A tryptophan on one of its helices is the landmark of this site on VapC, a bacterial ribonuclease. Small side chains line the helix around it, and a group of acidic residues lies nearby. The binder is a 70-residue minibinder that meets this surface with two helices.

The target sequence is: MKGLDTNVLLRYFVADDSSQAVRAARFIKNNCTRETPGFINRIVLCELVWVLESAYGYARAEIVRLLEMMLRTAEFTVEDQAAAWAAVRHFAAGRCDFADALLALTNERAGCGSTVTFDRKATALAQFEPLK

The starting binder is: SKAIRRRLERMAKYFILAMKNAYKDYLRAVAAAKSGEGGGVTEAEALEAYRKRLKRYVRGFKKMVRLVLS

Folding the sequences together gives this model.
């Protein structure tokens, strides 16, 4: 099983005529299968969302569609897929950054009653609790 | 730590690109406001949108740096 770095996923999803885009597509086609999927960890997932939003100017809805497509693709496996789906739903609702949602939901699945933070914006998510 | 440094350098490159794009969009919005083609967006509104975008990008960059360093 191969881990997929953010720059490979960027070339695959933000495909252009570059040789890197062609090579990324060929690698994924030849090496990521239902039986042996490409692995996407939570660091890569958060970085991908941030790069698409900040550097590529993708709208939140476009990023949500891409994430949903990734999560439905049998040739990919995401670290903690249930937390990723839940994070996508919260991100789509527009109340939080994707990284904040994934952090809190990963902790919730680990048995945490809440996640304590100094970040007041993050407390728009019910999973966060402010530290006084 | 060589792998962590390489990832941080790549993230900084994306951050610089994001800042350049935000500035270009701001200049475009100001030009449109001056020509009357901006759909009613004033220069002051363009500046405020630019400031909010920069703030968002800086916050996001800091979070990503923290994630990589953890």
């Amino acid at each position: 099983m191969k881990g997929l770095d953010t720059n490979v996923l960027l070339r695959y999803f933000v495909a252009d005529d570059s040789s890197q885009a062609v090579r990324a597509a060929r690698f994924i086609k030849n090496n990521c299968t239902r039986e042996t999927p490409g692995f996407i960890n939570r660091i890569v997932l958060c970085e991908l969302v941030w790069v698409l939003e900040s550097a590529y100017g993708y709208a939140r809805a476009e990023i949500v569609r891409l994430l949903e497509m990734m999560l439905r693709t049998a040739e990919f496996t995401v670290e903690d897929q249930a937390a990723a789906w839940a994070a996508v739903r919260h991100f789509a609702a527009g109340r939080c950054d994707f990284a904040d949602a994934l952090l809190a939901l990963t902790n919730e699945r680990a048995g945490c009653g809440s996640t304590v933070t100094f970040d007041r914006k993050a407390t728009a998510l019910a999973q966060f609790e402010p530290l006084k | 730590s060589k792998a962590i440094r390489r990832r941080l350098e790549r993230m900084a490159k994306y951050f610089i690109l994001a800042m350049k794009n935000a500035y270009k969009d701001y200049l475009r919005a100001v030009a449109a406001a001056k020509s009357g083609e901006g759909g009613g967006v004033t220069e002051a509104e363009a500046l405020e949108a630019y400031r909010k975008r920069l703030k968002r990008y800086v916050r996001g960059f800091k979070k990503m740096v923290r994630l990589v360093l953890s």

Every structure and every shift in binding described here is computed, and none is measured.

At the start, the binder's Met11, Tyr14 and Phe15 on the first helix, and Phe61 and Met64 on the second, gather around that tryptophan, Trp50. Its Arg7 and Arg10 form salt bridges with the target's Asp5 and Glu47, while its Arg59 and Lys63 pair with Asp97, Asp100 and Asp119. Each variant is built on the best design so far, the working design, and compared with it.

Met11Phe is predicted to be deleterious, so the starting design stays. The methionine rests against the target's Trp50, while the phenylalanine variant cannot be placed on the target with confidence. A rigid ring may be too bulky here, though there are no reliable new contacts to confirm it.

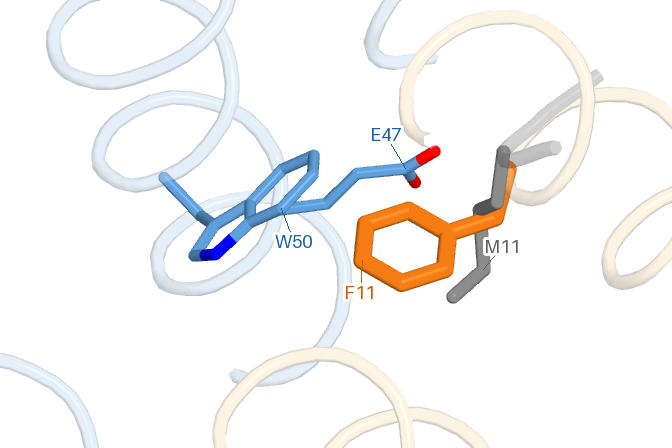
Met11Phe beside the target's Glu47 and Trp50, with the old side chain in gray, the new one in orange and target residues in blue. Only one of the repeated predictions is pictured each time, with dashes for its possible hydrogen bonds; the text follows the consensus of the predictions, so the two can differ.

For Tyr14Val, the predicted effect is negative. Tyrosine spans the target's Leu10, Trp50, Val51 and Ala55, and with valine there is no dependable model of the complex. A short, branched side chain probably cannot cover so broad a nonpolar patch.

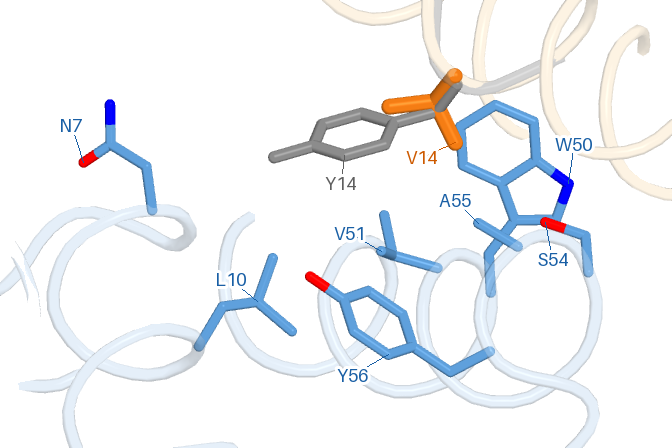
Tyr14Val among target residues including Leu10, Trp50, Val51 and Ala55.

Met64Val is predicted to be neutral and is not kept. Valine touches the target's Cys46, Glu47 and Trp50, just as methionine does. Gains and losses elsewhere may cancel: the binder's Arg56 picks up a salt bridge to the target's Glu53, for example, while its Lys63 loses the one to Asp97.

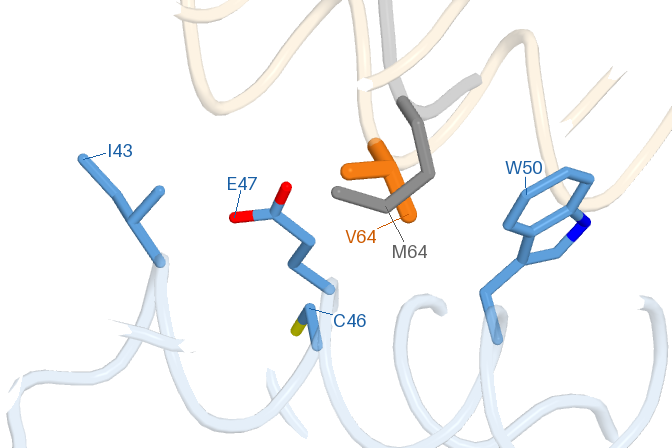
Met64Val with the target's Ile43, Cys46, Glu47 and Trp50.

At the same position, Met64Ile is superior by the score and becomes the working design. Its target partners are again Cys46, Glu47 and Trp50, so they alone do not explain the gain. Isoleucine is less flexible than methionine and a carbon larger than valine, which may let it fill the space better than either.

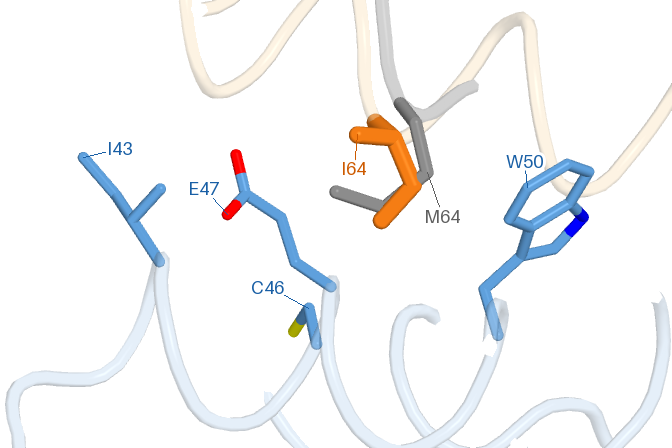
Met64Ile with the target's Ile43, Cys46, Glu47 and Trp50.

Tyr57Thr, also on the second helix, has a positive predicted effect and is carried forward. Both residues lie against the target's Ser54 and make a backbone hydrogen bond to Trp50, but threonine also presses against the tryptophan. The binder's Tyr14 gains contact with Trp50 too, and its Ala18 with Ala55, suggesting that a smaller side chain lets the helices settle more snugly.

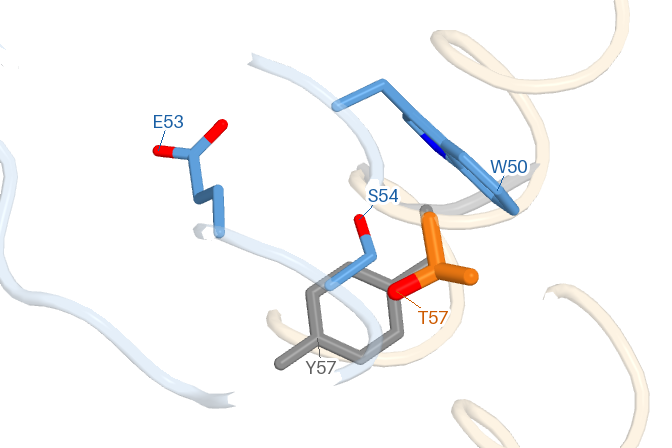
Tyr57Thr near the target's Trp50, Glu53 and Ser54.

Tyr14Phe is predicted to be beneficial, and it joins the working design. The change removes only a hydroxyl, and the ring keeps its contacts with the target's Leu10, Trp50 and Val51. These neighbors are largely nonpolar, so phenylalanine plausibly gives the same coverage without the cost of pulling a polar group out of water.

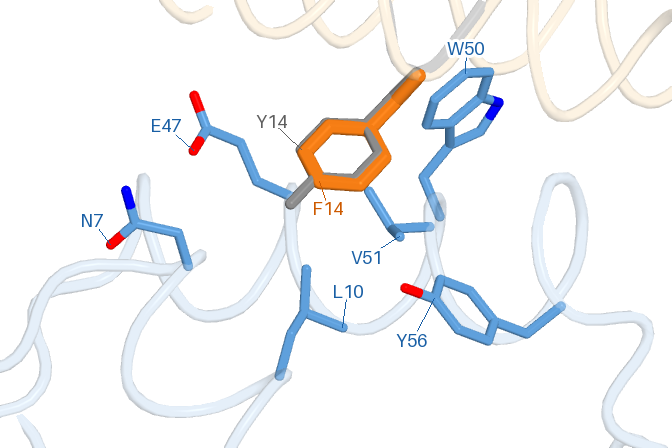
Tyr14Phe among target residues including Leu10, Trp50 and Val51.

With Met11Thr, the predicted effect is positive and the change is kept. Methionine simply leans on the target's Glu47 and Trp50, whereas threonine hydrogen-bonds to Glu47 and still touches Trp50. A helical turn away, the binder's Phe14 now reaches the target's Thr6, Asn7 and Glu47. Both the hydrogen bond and the freed space may help, which would fit the poorer result for bulky phenylalanine at position 11.

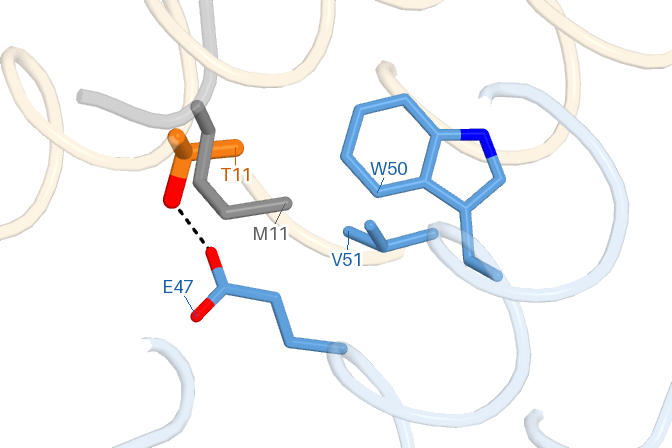
Met11Thr beside the target's Glu47, Trp50 and Val51.

Asn21Phe comes out inferior by the score. Asparagine, further along the first helix, hydrogen-bonds to the backbone of the target's Ala55, while phenylalanine can only rest against that residue. A hydrogen bond that the working design now makes from Thr57 to the target's Ser54 also disappears. Extra nonpolar surface seems a poor trade for these polar links.

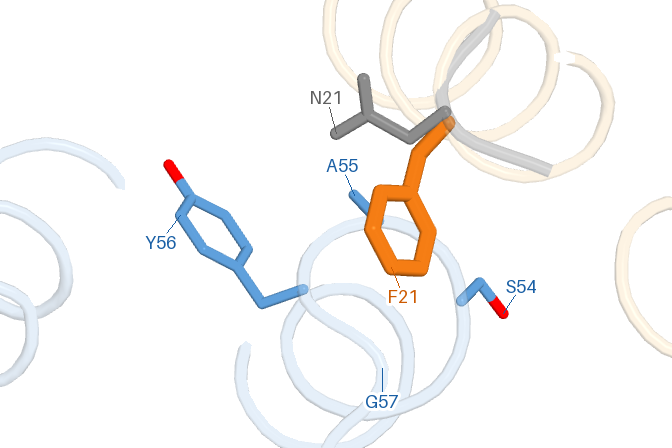
Asn21Phe near the target's Ser54, Ala55, Tyr56 and Gly57.

Phe15Asp is predicted to be strongly deleterious. The phenylalanine lies against the target's Trp50, and the variant yields no trustworthy bound arrangement. Aspartate probably fails to cover the tryptophan, and it would bring a negative charge toward an already acidic site.

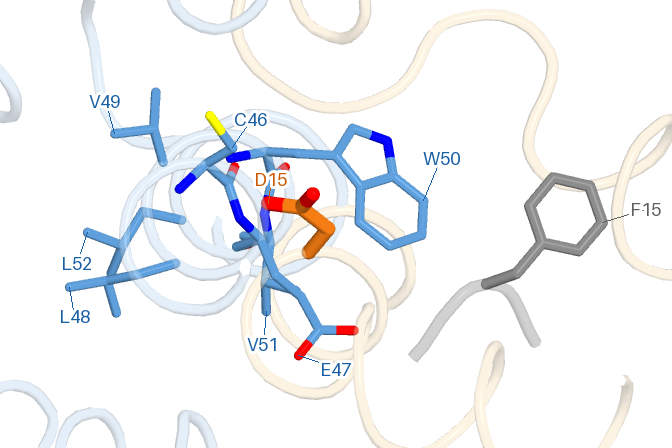
Phe15Asp laid onto the earlier design's pose, with the target's Cys46 through Leu52, including Trp50.

The predicted effect of Phe14Arg is large and negative. Arginine forms a salt bridge with the target's Glu47 and still touches Trp50 and Val51, but it gives up the ring's contacts with Thr6, Asn7 and Leu10. The new charge pair apparently cannot repay the lost packing and the cost of putting a charge among nonpolar neighbors.

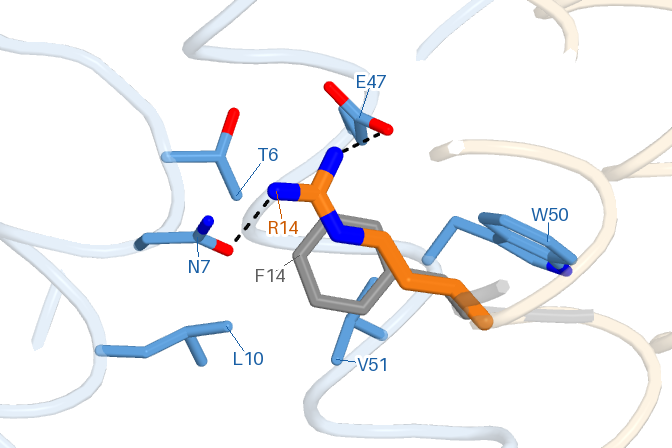
Phe14Arg with the target's Thr6, Asn7, Leu10, Glu47, Trp50 and Val51.

By the score, Thr57Asn is inferior, so threonine stays. Asparagine preserves the backbone hydrogen bond to the target's Trp50 and still touches Ser54, but it lacks threonine's hydrogen bond to that serine. Being small and polar may not be enough if the polar group sits at a different reach and angle.

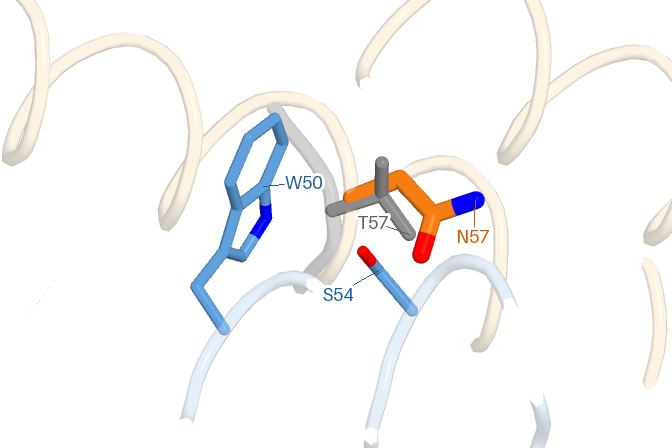
Thr57Asn beside the target's Trp50 and Ser54.

Arg10Gln leaves predicted binding about where it is, and arginine is retained. In the working design, this first-helix residue forms a salt bridge with the target's Asp5. Glutamine instead hydrogen-bonds to Asp5, Asn7 and Glu47, an uncharged network that seems to be worth about as much.

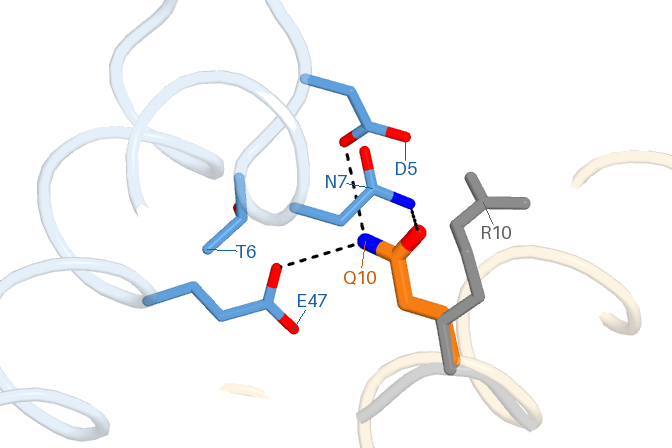
Arg10Gln with the target's Asp5, Thr6, Asn7 and Glu47.

Lys34Arg is predicted to be neutral and is not adopted. Neither side chain makes a lasting contact with the target from this part of the first helix, and the charge is conserved, so there is little reason to expect a difference.

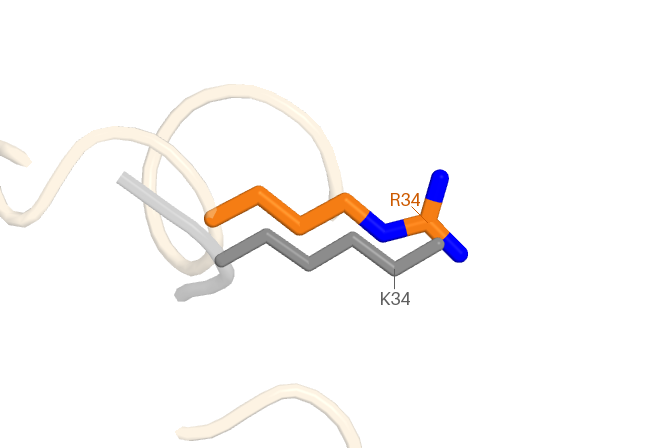
Lys34Arg, with no target residue close enough to be drawn.

On the second helix, Lys63His has a negative predicted effect. Lysine forms salt bridges with the target's Asp97, Asp100 and Asp119, whereas histidine touches Ala99 and hydrogen-bonds to Asp100. Shorter and mostly uncharged at neutral pH, histidine is probably a poorer match for the clustered carboxylates.

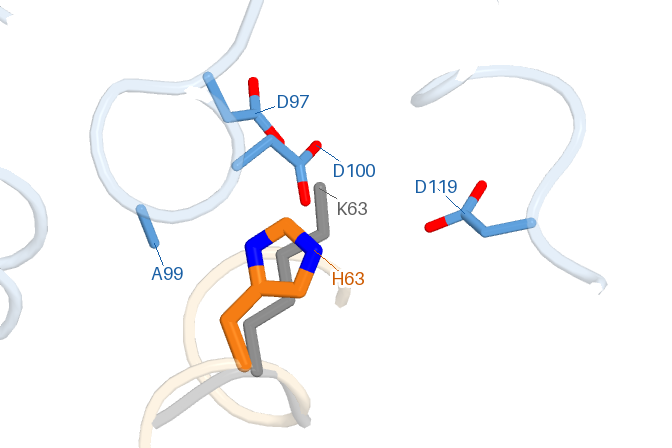
Lys63His among the target's Asp97, Ala99, Asp100 and Asp119.

Leu17Pro is far inferior by the score. Leucine lies against the target's Ala55 and Tyr56, and proline reaches only Ala55. That loss seems too modest to explain so large a drop. The likelier cause is strain in the binder's first helix, since proline lacks the backbone amide hydrogen that helical hydrogen bonding needs.

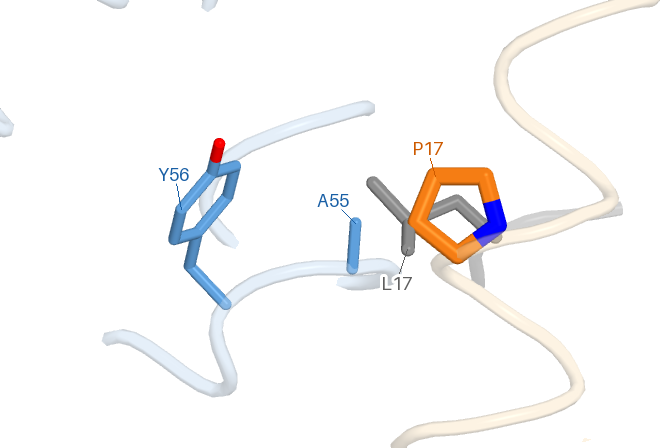
Leu17Pro beside the target's Ala55 and Tyr56.

Val68Tyr, near the end of the second helix, is predicted to be deleterious. Valine only grazes the target's Ile43, while tyrosine sits against Ile43 and Glu47 and hydrogen-bonds to the latter. However, the binder's Arg7 loses its salt bridge to that same glutamate, so the new contact may displace a more valuable one.

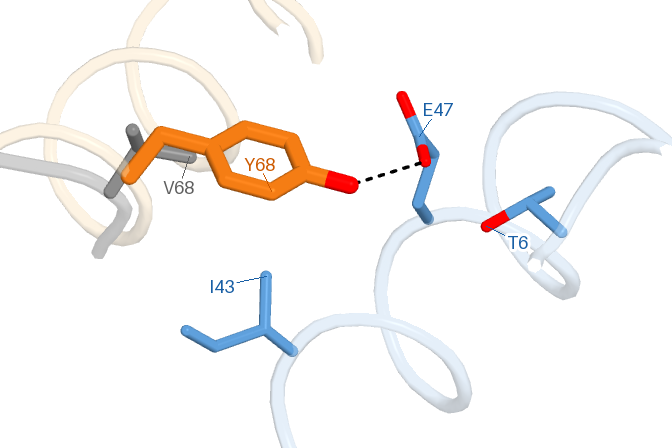
Val68Tyr near the target's Thr6, Ile43 and Glu47.

Arg59Tyr is about level with the working design by the score and is set aside. Arginine pairs with the target's Asp97 but also sits near the positive charge of Lys121. Tyrosine lies across Asp97, Asp100, Asp119 and Lys121, hydrogen-bonding to Asp100 and Asp119. These contacts and the relief from repulsion may offset the lost salt bridge.

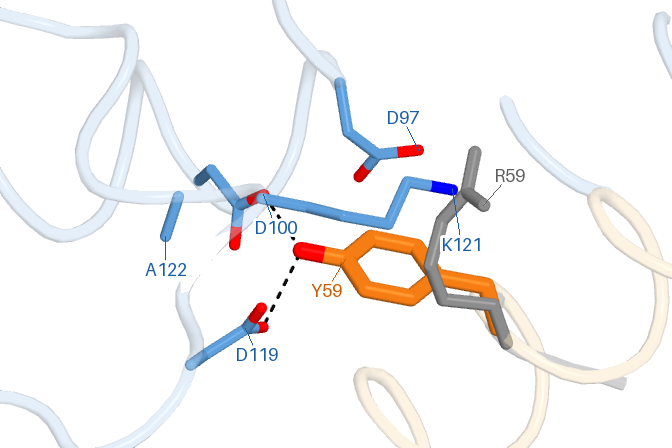
Arg59Tyr among target residues including Asp97, Asp100, Asp119 and Lys121.

For Phe61Tyr, the predicted effect is negligible, and phenylalanine remains. Either ring rests on the target's Trp50. The added hydroxyl finds no target partner but seems to be tolerated here, in contrast to position 14, where the plain ring is favored.

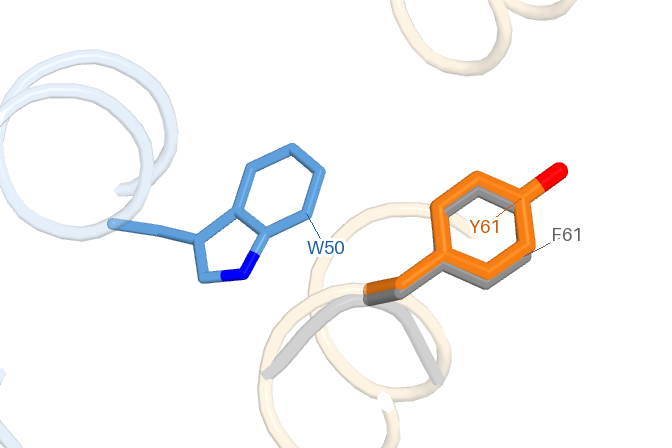
Phe61Tyr beside the target's Trp50.

The best design overall carries Met11Thr, Tyr14Phe, Tyr57Thr and Met64Ile. It is far superior to the starting binder by the score, and its interface is predicted with confidence.

Its sequence is: SKAIRRRLERTAKFFILAMKNAYKDYLRAVAAAKSGEGGGVTEAEALEAYRKRLKRTVRGFKKIVRLVLS

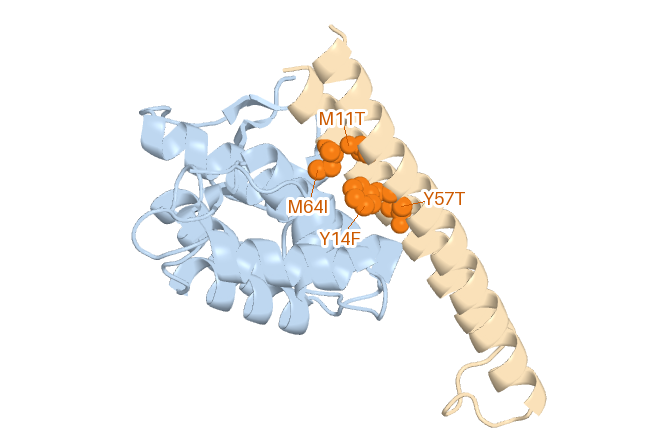
The whole final complex, with the target in pale blue, the binder in pale orange and the side chains that differ from the start as orange spheres.

Against this target, the predictions favor a close-fitting nonpolar collar around Trp50. On the binder, that means phenylalanine at 14 and 15, either phenylalanine or tyrosine at 61, and isoleucine at 64. Compact threonines are preferred at 11 and 57, where they can hydrogen-bond to the target's Glu47 and Ser54. Further along, the binder's Leu17 covers the target's Ala55 and Tyr56, and its Asn21 bonds to the Ala55 backbone.

For the acidic residues, the predictions favor a binder lysine at 63, facing the target's Asp97, Asp100 and Asp119, and probably an undisturbed salt bridge from the binder's Arg7 to Glu47. Charge appears less necessary at binder positions 10 and 59, where glutamine and tyrosine, respectively, do about as well as arginine. The predictions argue against bulky rings at 11, 21 and 68, a short side chain at 14, charges in place of the rings at 14 and 15, and proline within the contacting stretch of the first helix.